# Sequence changes in a 65-residue minibinder against a DUF3291 domain-containing protein

## Target and starting design

The target was a DUF3291 domain-containing protein from Pseudonocardiaceae; the sequence shown may be one domain of it. The binder was a three-helix minibinder of 65 residues.

Target sequence: MPRAFYHFTCEHRARSIQRSLELRPNRHPLLGHWLVWLTDLPQPDRWGLGLTSNWLTCDRTAVRVSVQPTDDIVRWSAWALWHKVPPVMLDVLHENARPEHWWVATVPLRISDVAAATSRGLRRTS

Starting binder sequence: MTREELIEYLRENLEEIHEITKKQGLSMDIKEKLRKALDEGKDEETFELLKDFIKAGINGEDPNQ

The predicted pose of the binder on its target:
């Protein structure tokens, strides 16, 4: 079990999350399940998580929301197997991605931190 | 399930998908492009839009938050 989980989002959605102190499930439009989507990677995986998709109206690489581990958080691969996600959908979701880092929950999760993501290539620090 | 079966499933369910995406703040311009590509039988374009859409769906958020 990783020490922390992350959700990447845009500034205006992060303000709503900060007010509620919760990450709430969203219904995937084709899977039909209500899930909180998380990664165990602390930096945004732009292509793998679809953070820069043309279907999105805002930059989802702007803010990182952190969640502490709970028993409600399970690996995406295990969840997908148990819920028999169609193989063609898995192929699409996993293309150019690292799904071994994906985790999901079916209940709202209490957040532990909200921070600006370090997604800019302008500056490097050690 | 084949790619063709997934495309047909999307075609049959596009209005329900529209309601979900509208509530989650996803772009409606791309829905119209997807509908047009589906109607014109442009399988490659349809599948590329579909892949992007499926991936983007993991980034939706609760509309009441």
């Amino acid at each position: 079990m990783p020490r922390a989980f992350y959700h990447f989002t845009c500034e205006h959605r992060a303000r709503s999350i900060q007010r509620s102190l919760e990450l709430r499930p969203n219904r995937h439009p084709l899977l039909g399940h209500w899930l909180v989507w998380l990664t165990d990677l602390p930096q945004p995986d732009r292509w793998g998580l679809g953070l820069t998709s043309n279907w999105l109206t805002c930059d989802r690489t702007a803010v990182r929301v952190s969640v502490q581990p709970t028993d409600d958080i399970v690996r995406w691969s295990a969840w997908a197997l148990w819920h028999k996600v169609p193989p063609v959908m898995l192929d699409v979701l996993h293309e150019n991605a690292r799904p071994e880092h994906w985790w999901v929950a079916t209940v709202p999760l209490r957040i532990s931190d909200v921070a600006a993501a370090t997604s800019r290539g302008l500056r490097r620090t050690s | 399930m084949t790619r063709e079966e997934l495309i047909e499933y999307l075609r049959e369910n596009l209005e329900e998908i529209h309601e979900i995406t509208k509530k989650q703040g996803l772009s409606m311009d791309i829905k119209e492009k997807l509908r047009k590509a589906l109607d014109e039988g442009k399988d490659e374009e349809t599948f590329e839009l579909l892949k992007d859409f499926i991936k983007a769906g993991i980034n939706g958020e609760d509309p009441n938050q």

All structures here were modelled, and the effects on binding were predicted from those modelled interfaces rather than measured. Whether any of these designs truly binds is unknown.

The target site combined a greasy surface with charged edges. Target Pro29, Leu30 and Trp55 faced all three binder helices, while Trp37, Leu49, Val92 and Leu93 lay under helix 3. Around them sat target Arg13, Arg27 and Arg60, and the acidic Glu95. In the starting design, binder Glu16 paired with target Arg27, Lys51 with Glu95, and Glu61 with Arg13 and Arg60.

## p.Ile58Pro with p.Asn59Gln

Our calculations indicated that p.Ile58Pro and p.Asn59Gln together disfavored complex formation with the target, so the starting design remained the working design. Both residues sat in helix 3. Ile58 had rested on target Trp37 and Leu49, and the Asn59 side chain had hydrogen-bonded to the backbone of Leu49 and Gly50. Neither replacement could be placed reliably in the model, so the contacts do not explain the loss. Proline's poor fit within a helix may have contributed.

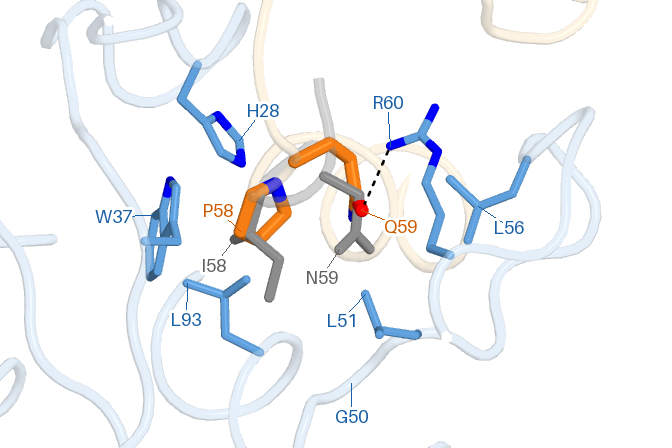
Close-up of p.Ile58Pro and p.Asn59Gln near target Trp37, Gly50, Leu56 and Arg60, with old side chains gray, new ones orange and target residues blue. The close-ups each come from a single predicted structure, whose polar contacts are dashed; only those that persist from model to model count as bonds in the text.

## p.Phe53Leu

Once p.Phe53Leu was made, the predicted interaction with the target was strengthened, and this mutant became the working design. Position 53, in helix 3, touched target Pro29, Leu30 and Trp55 both before and after the change. Nearby, binder Thr21 and Leu26 gained contact with Trp55, while Leu34 and Asp52 lost theirs. Leucine probably kept the greasy contact in a smaller shape that suited its surroundings better.

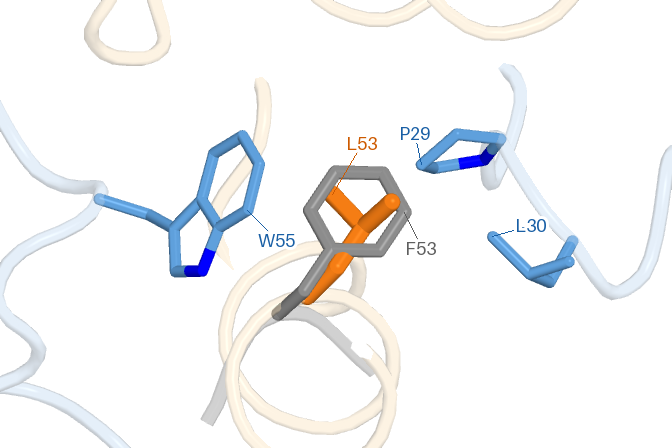
Close-up of p.Phe53Leu with target Pro29, Leu30 and Trp55.

## p.Tyr9Val with p.Ile54Phe

Incorporating p.Tyr9Val and p.Ile54Phe was predicted to reduce affinity, and the working design was kept. In helix 1, Tyr9 had covered target Leu30; the smaller Val9 held no steady contact. In helix 3, Phe54 kept its backbone hydrogen bond to target His28 and spread over more residues, including Leu31 and Met89. The extra contact did not rescue the mutant, perhaps because valine was too short to replace tyrosine, though the pair cannot be separated.

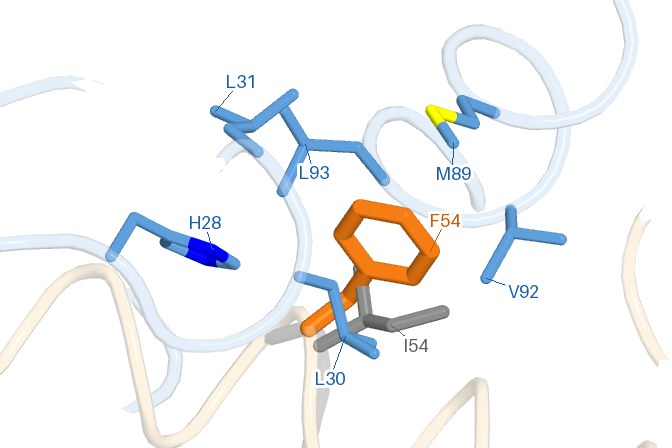
Close-up of p.Ile54Phe with target His28, Leu30, Leu31, Met89, Val92 and Leu93.

## p.Ile20Val with p.Gly60Asn

The modelled interface carrying p.Ile20Val and p.Gly60Asn was likely worse than that of the working design, which stayed in place. Ile20, in helix 1, had lain against target Arg27 and Pro29; Val20 reached only Pro29, as might be expected of a shorter side chain. In the loop after helix 3, Asn60 gained hydrogen bonds to target Arg13 and Arg60. Meanwhile, binder Lys55 lost hydrogen bonds to the backbone of Gly48 and Leu93. Which change did the harm is unresolved.

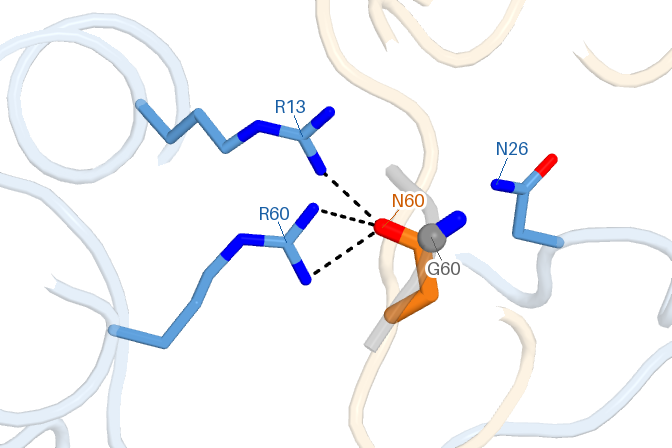
Close-up of p.Gly60Asn with target Arg13, Asn26 and Arg60.

## p.Glu16Lys with p.Leu50Asn

It was p.Glu16Lys and p.Leu50Asn that were evaluated together, and the resulting binder was predicted to be far looser than the working design, which was retained. Glu16, in helix 1, had formed a salt bridge with target Arg27; Lys16 placed a second positive charge beside it. In helix 3, Leu50 had covered target Leu30, whereas the polar Asn50 made only slight contact. Repulsion between like charges offers a plausible reason, but the leucine loss may also have mattered.

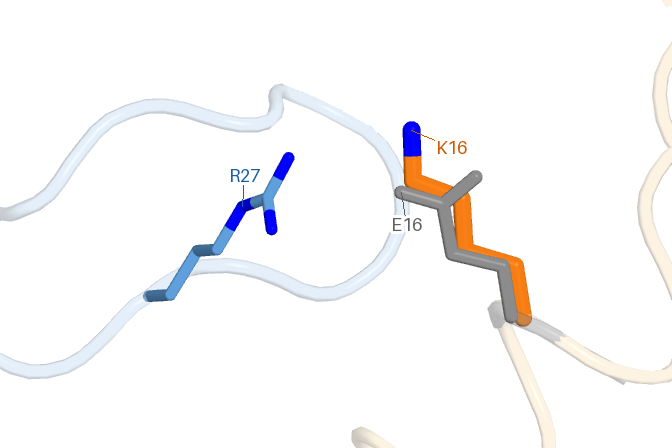
Close-up of p.Glu16Lys with target Arg27.

## p.Ile30Leu with p.Ile58Met

With p.Ile30Leu and p.Ile58Met swapped in, the binder was predicted to end up stronger, and both changes were carried forward. Position 30, in helix 2, touched target Asn54 and Trp55 before and after. In helix 3, Ile58 had contacted target Trp37 and Leu49; Met58 kept both and added Leu93 and Trp102. The longer methionine probably filled more of this greasy pocket, but the changes came together, so neither can claim the gain alone.

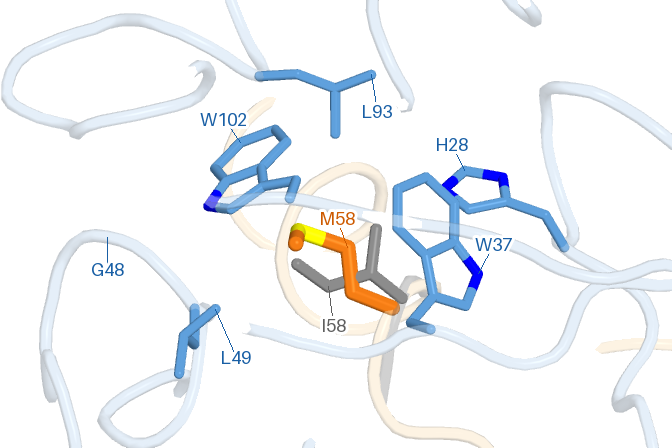
Close-up of p.Ile58Met with target Trp37, Leu49, Leu93 and Trp102.

## p.Tyr9Phe

Our calculations indicated that p.Tyr9Phe was neutral toward complex formation with the target, and the working design was left unchanged. In helix 1, both tyrosine and phenylalanine lay against target Leu30. The change removed only a hydroxyl group, which suggests that the aromatic ring mattered more here than the polar tip.

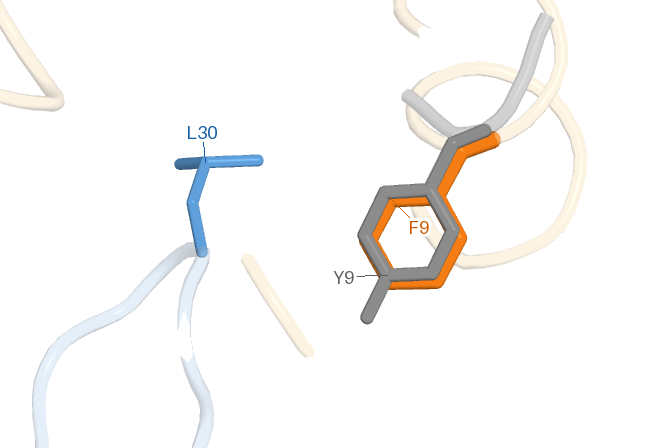
Close-up of p.Tyr9Phe with target Leu30.

## p.Leu53Val with p.Glu61Lys

Once p.Leu53Val and p.Glu61Lys were made, the predicted interaction was severely undermined, and the working design stood. In helix 3, Val53 still touched target Pro29 and Leu30 but lost Trp55. In the C-terminal loop, Glu61 had formed salt bridges with target Arg13 and Arg60; Lys61 kept contact with Arg13 but no salt bridge. Placing a positive charge near two arginines was probably unfavorable, though this mutant alone cannot divide the blame.

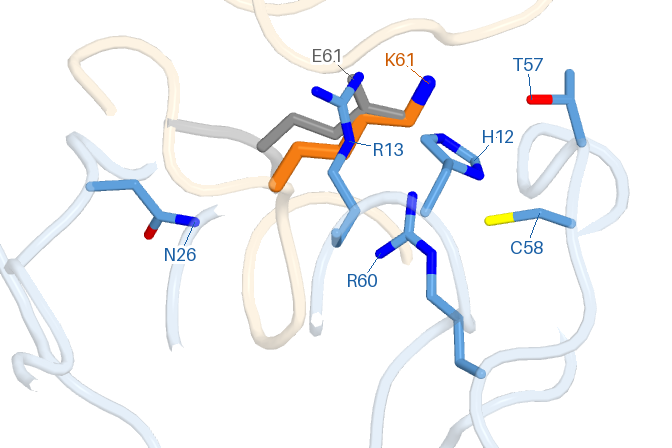
Close-up of p.Glu61Lys with target Arg13, Asn26 and Arg60.

## p.Met58Val with p.Glu61Trp

Incorporating p.Met58Val and p.Glu61Trp was predicted to reduce affinity greatly, so neither change was kept. In helix 3, Val58 retained target Trp37 and Trp102 but lost Leu49 and Leu93. In the loop, Trp61 still touched target Arg13, yet the salt bridges to Arg13 and Arg60 were gone. The loss fits a shorter side chain at one position and a missing negative charge at the other, without showing which weighed more.

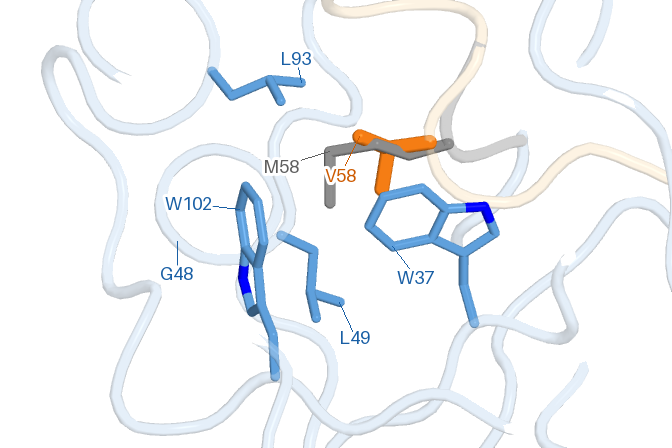
Close-up of p.Met58Val with target Trp37, Leu49, Leu93 and Trp102.

## p.Leu26Phe

The modelled interface with p.Leu26Phe was likely equal to that of the working design, which was not replaced. Leu26, in the loop between helices 1 and 2, had rested on target Trp55; Phe26 kept that contact and added Leu56. Elsewhere, binder Thr21 lost Trp55 and Asp52 lost hydrogen bonds to target Ser53 and Asn54. These losses may have offset the larger ring's extra contact.

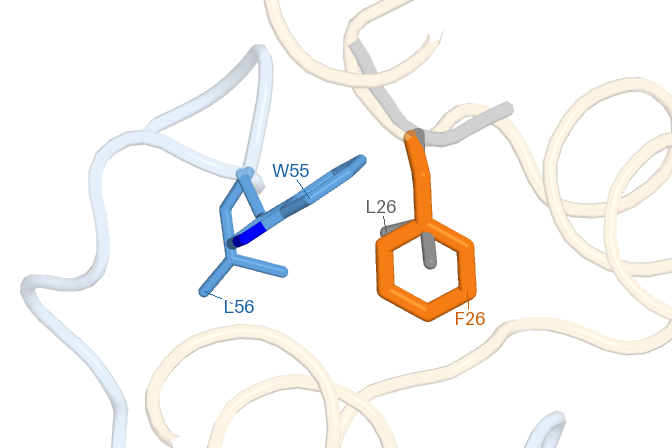
Close-up of p.Leu26Phe with target Trp55 and Leu56.

## p.Leu6Asp with p.Leu30Met

It was p.Leu6Asp and p.Leu30Met that were evaluated, and the resulting binder was predicted to be looser than the working design, which remained in use. Leu6, in helix 1, had covered target Val88 and Met89; Asp6 made only faint contact with Val88. In helix 2, Met30 kept both target Asn54 and Trp55. A charged side chain in place of a greasy one at position 6 is the likelier cause, but the changes were not tested apart.

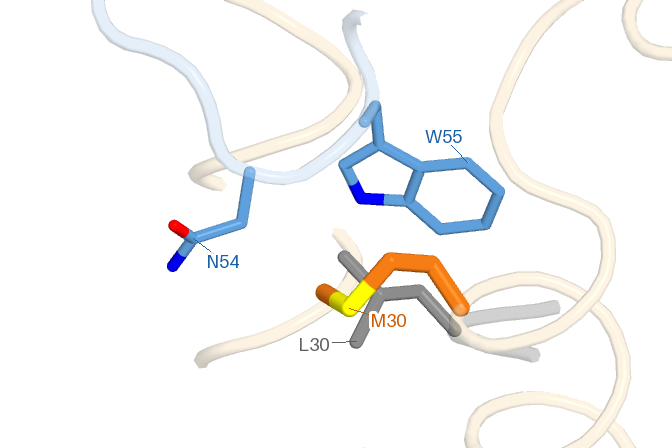
Close-up of p.Leu30Met with target Asn54 and Trp55.

## p.Ile20Ala with p.Lys51Glu

With p.Ile20Ala and p.Lys51Glu swapped in, the binder was predicted to end up far weaker, and the working design was retained. In helix 1, Ala20 touched target Pro29 but no longer Arg27. In helix 3, Lys51 had formed a salt bridge with target Glu95; Glu51 kept only its contact with Val92. Setting one acid near another probably hurt, while the trimmed side chain at position 20 may have added to the loss.

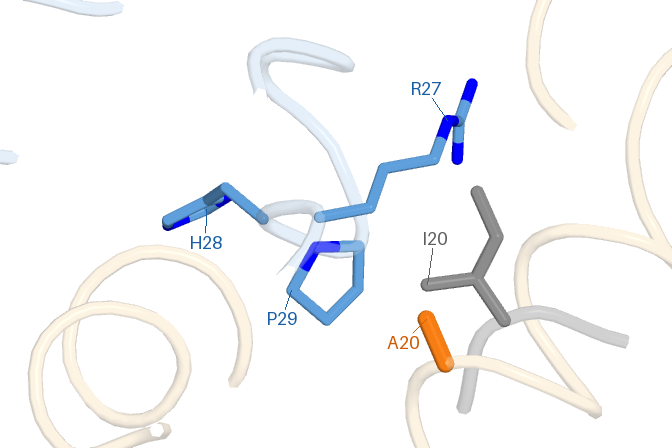
Close-up of p.Ile20Ala with target Arg27, His28 and Pro29.

## p.Leu30Phe

Our calculations indicated that p.Leu30Phe disfavored complex formation with the target, and Leu30 was kept. In helix 2, leucine had touched target Asn54 and Trp55, whereas Phe30 touched only Trp55. Hydrogen bonds from binder Leu49 to Trp55 and from Asp52 to the backbone of Asn54 also disappeared. The bulkier ring probably fitted less well here, despite its aromatic neighbor.

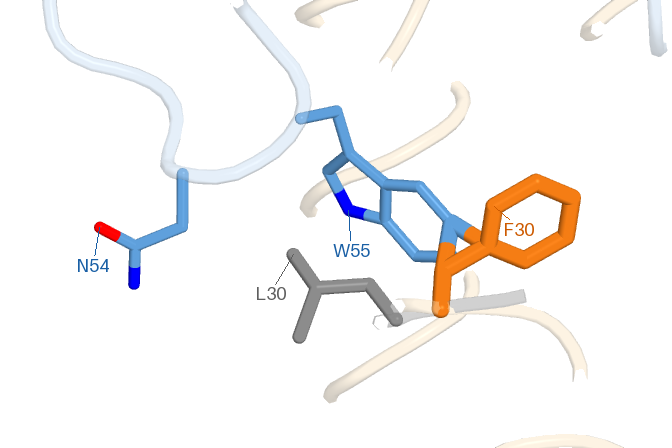
Close-up of p.Leu30Phe with target Asn54 and Trp55.

## p.Thr2Met

Once p.Thr2Met was made, the predicted interaction was preserved as in the working design, which was left as it was. Position 2, in the N-terminal loop, lay at the edge of the interface, with only marginal contact to target Val88 before and after. A side chain so little engaged would be expected to have little influence.

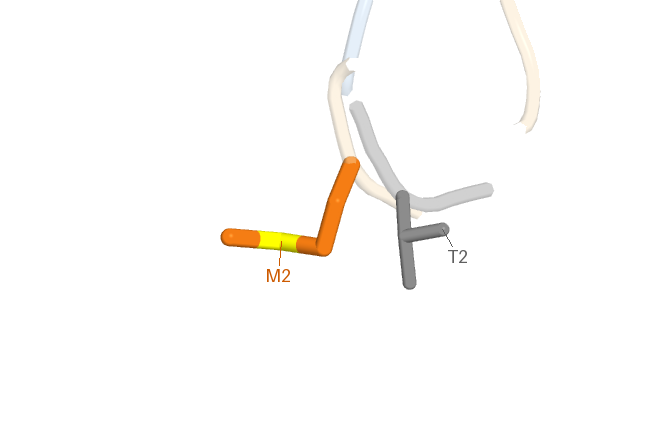
Close-up of p.Thr2Met, with no target residue close enough to be drawn.

## p.Gly57Tyr

Incorporating p.Gly57Tyr was predicted to reduce affinity, and the glycine was kept. Gly57, in helix 3, had sat close to the target with only light contacts. Tyr57 lay against target His28, Pro29 and Leu30 and made a backbone hydrogen bond to Asn26, while binder Ile17 lost Leu30. The listed contacts do not explain the poorer result; crowding by the large side chain is one possibility.

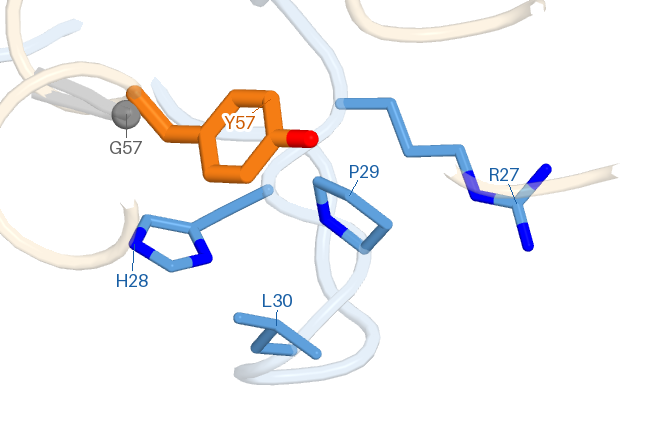
Close-up of p.Gly57Tyr with target Arg27, His28, Pro29 and Leu30.

## p.Leu53Val

The modelled interface with p.Leu53Val alone was likely worse than that of the working design, so Leu53 stayed. Val53 again held target Pro29 and Leu30 but lost Trp55, and binder Thr21 also lost Trp55. The shorter side chain probably left this aromatic surface less well covered. The drop was smaller than when p.Glu61Lys accompanied the same change, which suggests that the lysine did harm of its own.

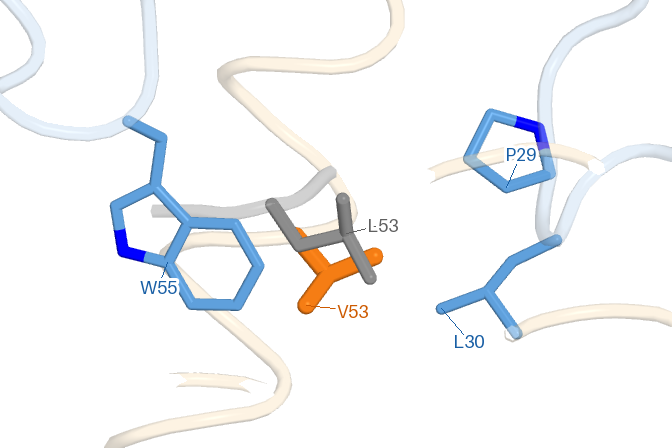
Close-up of p.Leu53Val with target Pro29, Leu30 and Trp55.

## p.Lys31Met

It was p.Lys31Met that was evaluated, and the resulting binder was predicted to be tighter than the working design, whose place it took. In helix 2, both lysine and methionine lay against target Trp55. Some neighboring contacts were lost, including that of binder Leu34 with Trp55. An uncharged, greasy side chain probably suited the tryptophan better than a charged one.

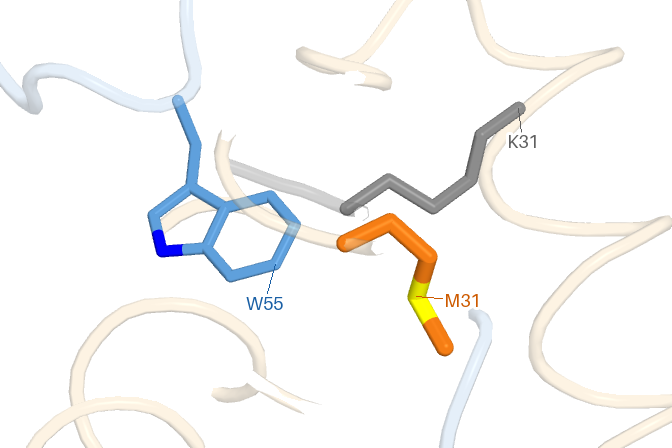
Close-up of p.Lys31Met with target Trp55.

## p.Asn59Ile

With p.Asn59Ile swapped in, the binder was predicted to end up far weaker, and Asn59 was kept. In helix 3, the Asn59 side chain had hydrogen-bonded to the backbone of target Leu49 and Gly50. Ile59 lost those bonds, although it touched Leu51, Leu56 and Arg60 and kept the backbone hydrogen bond to Arg60. Greasy contact apparently could not repay the lost polar ones.

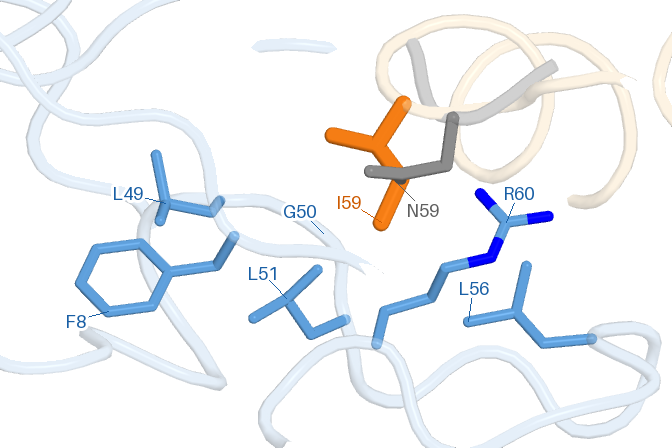
Close-up of p.Asn59Ile with target Leu49, Gly50, Leu51, Leu56 and Arg60.

## Final design

The best design overall was the p.Lys31Met mutant, which also carried p.Phe53Leu, p.Ile30Leu and p.Ile58Met. It was predicted to be a far stronger binder than the starting design, and its modelled interface was confident.

Final binder sequence: MTREELIEYLRENLEEIHEITKKQGLSMDLMEKLRKALDEGKDEETFELLKDLIKAGMNGEDPNQ

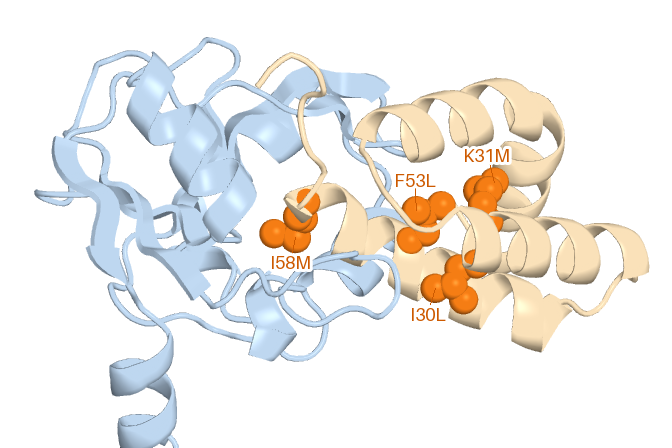
The whole final complex, with the target pale blue, the binder pale orange and the side chains that differ from the start shown as orange spheres.

## What this target wants from a binder

The predictions favored greasy side chains of well-chosen size around target Trp55. Leucine was preferred at binder position 53 over both phenylalanine and valine. At position 30, leucine outdid phenylalanine; its advantage over isoleucine and methionine is less certain, because those comparisons involved second changes. Methionine was favored over lysine at position 31. Methionine also looked suitable at position 58, reaching target Trp37, Leu49, Leu93 and Trp102, though every test there was paired.

Charges appeared to need opposites: an acid at position 16 for target Arg27, a base at 51 for Glu95, and an acid at 61 for Arg13 and Arg60. Every mutant that broke one of these pairings was predicted to be far weaker, but each carried another change too. Asn59 had the clearest polar role, and replacing it with isoleucine alone was costly.

On helix 1, an aromatic ring at position 9 and greasy residues at 6 and 20 seemed worth keeping, the last two on paired evidence only. Positions 2 and 26 tolerated the single changes tried. The predictions advise against tyrosine at position 57, a charge facing its like, and added bulk or contact for its own sake, since several mutants that gained contacts were still predicted to bind less well.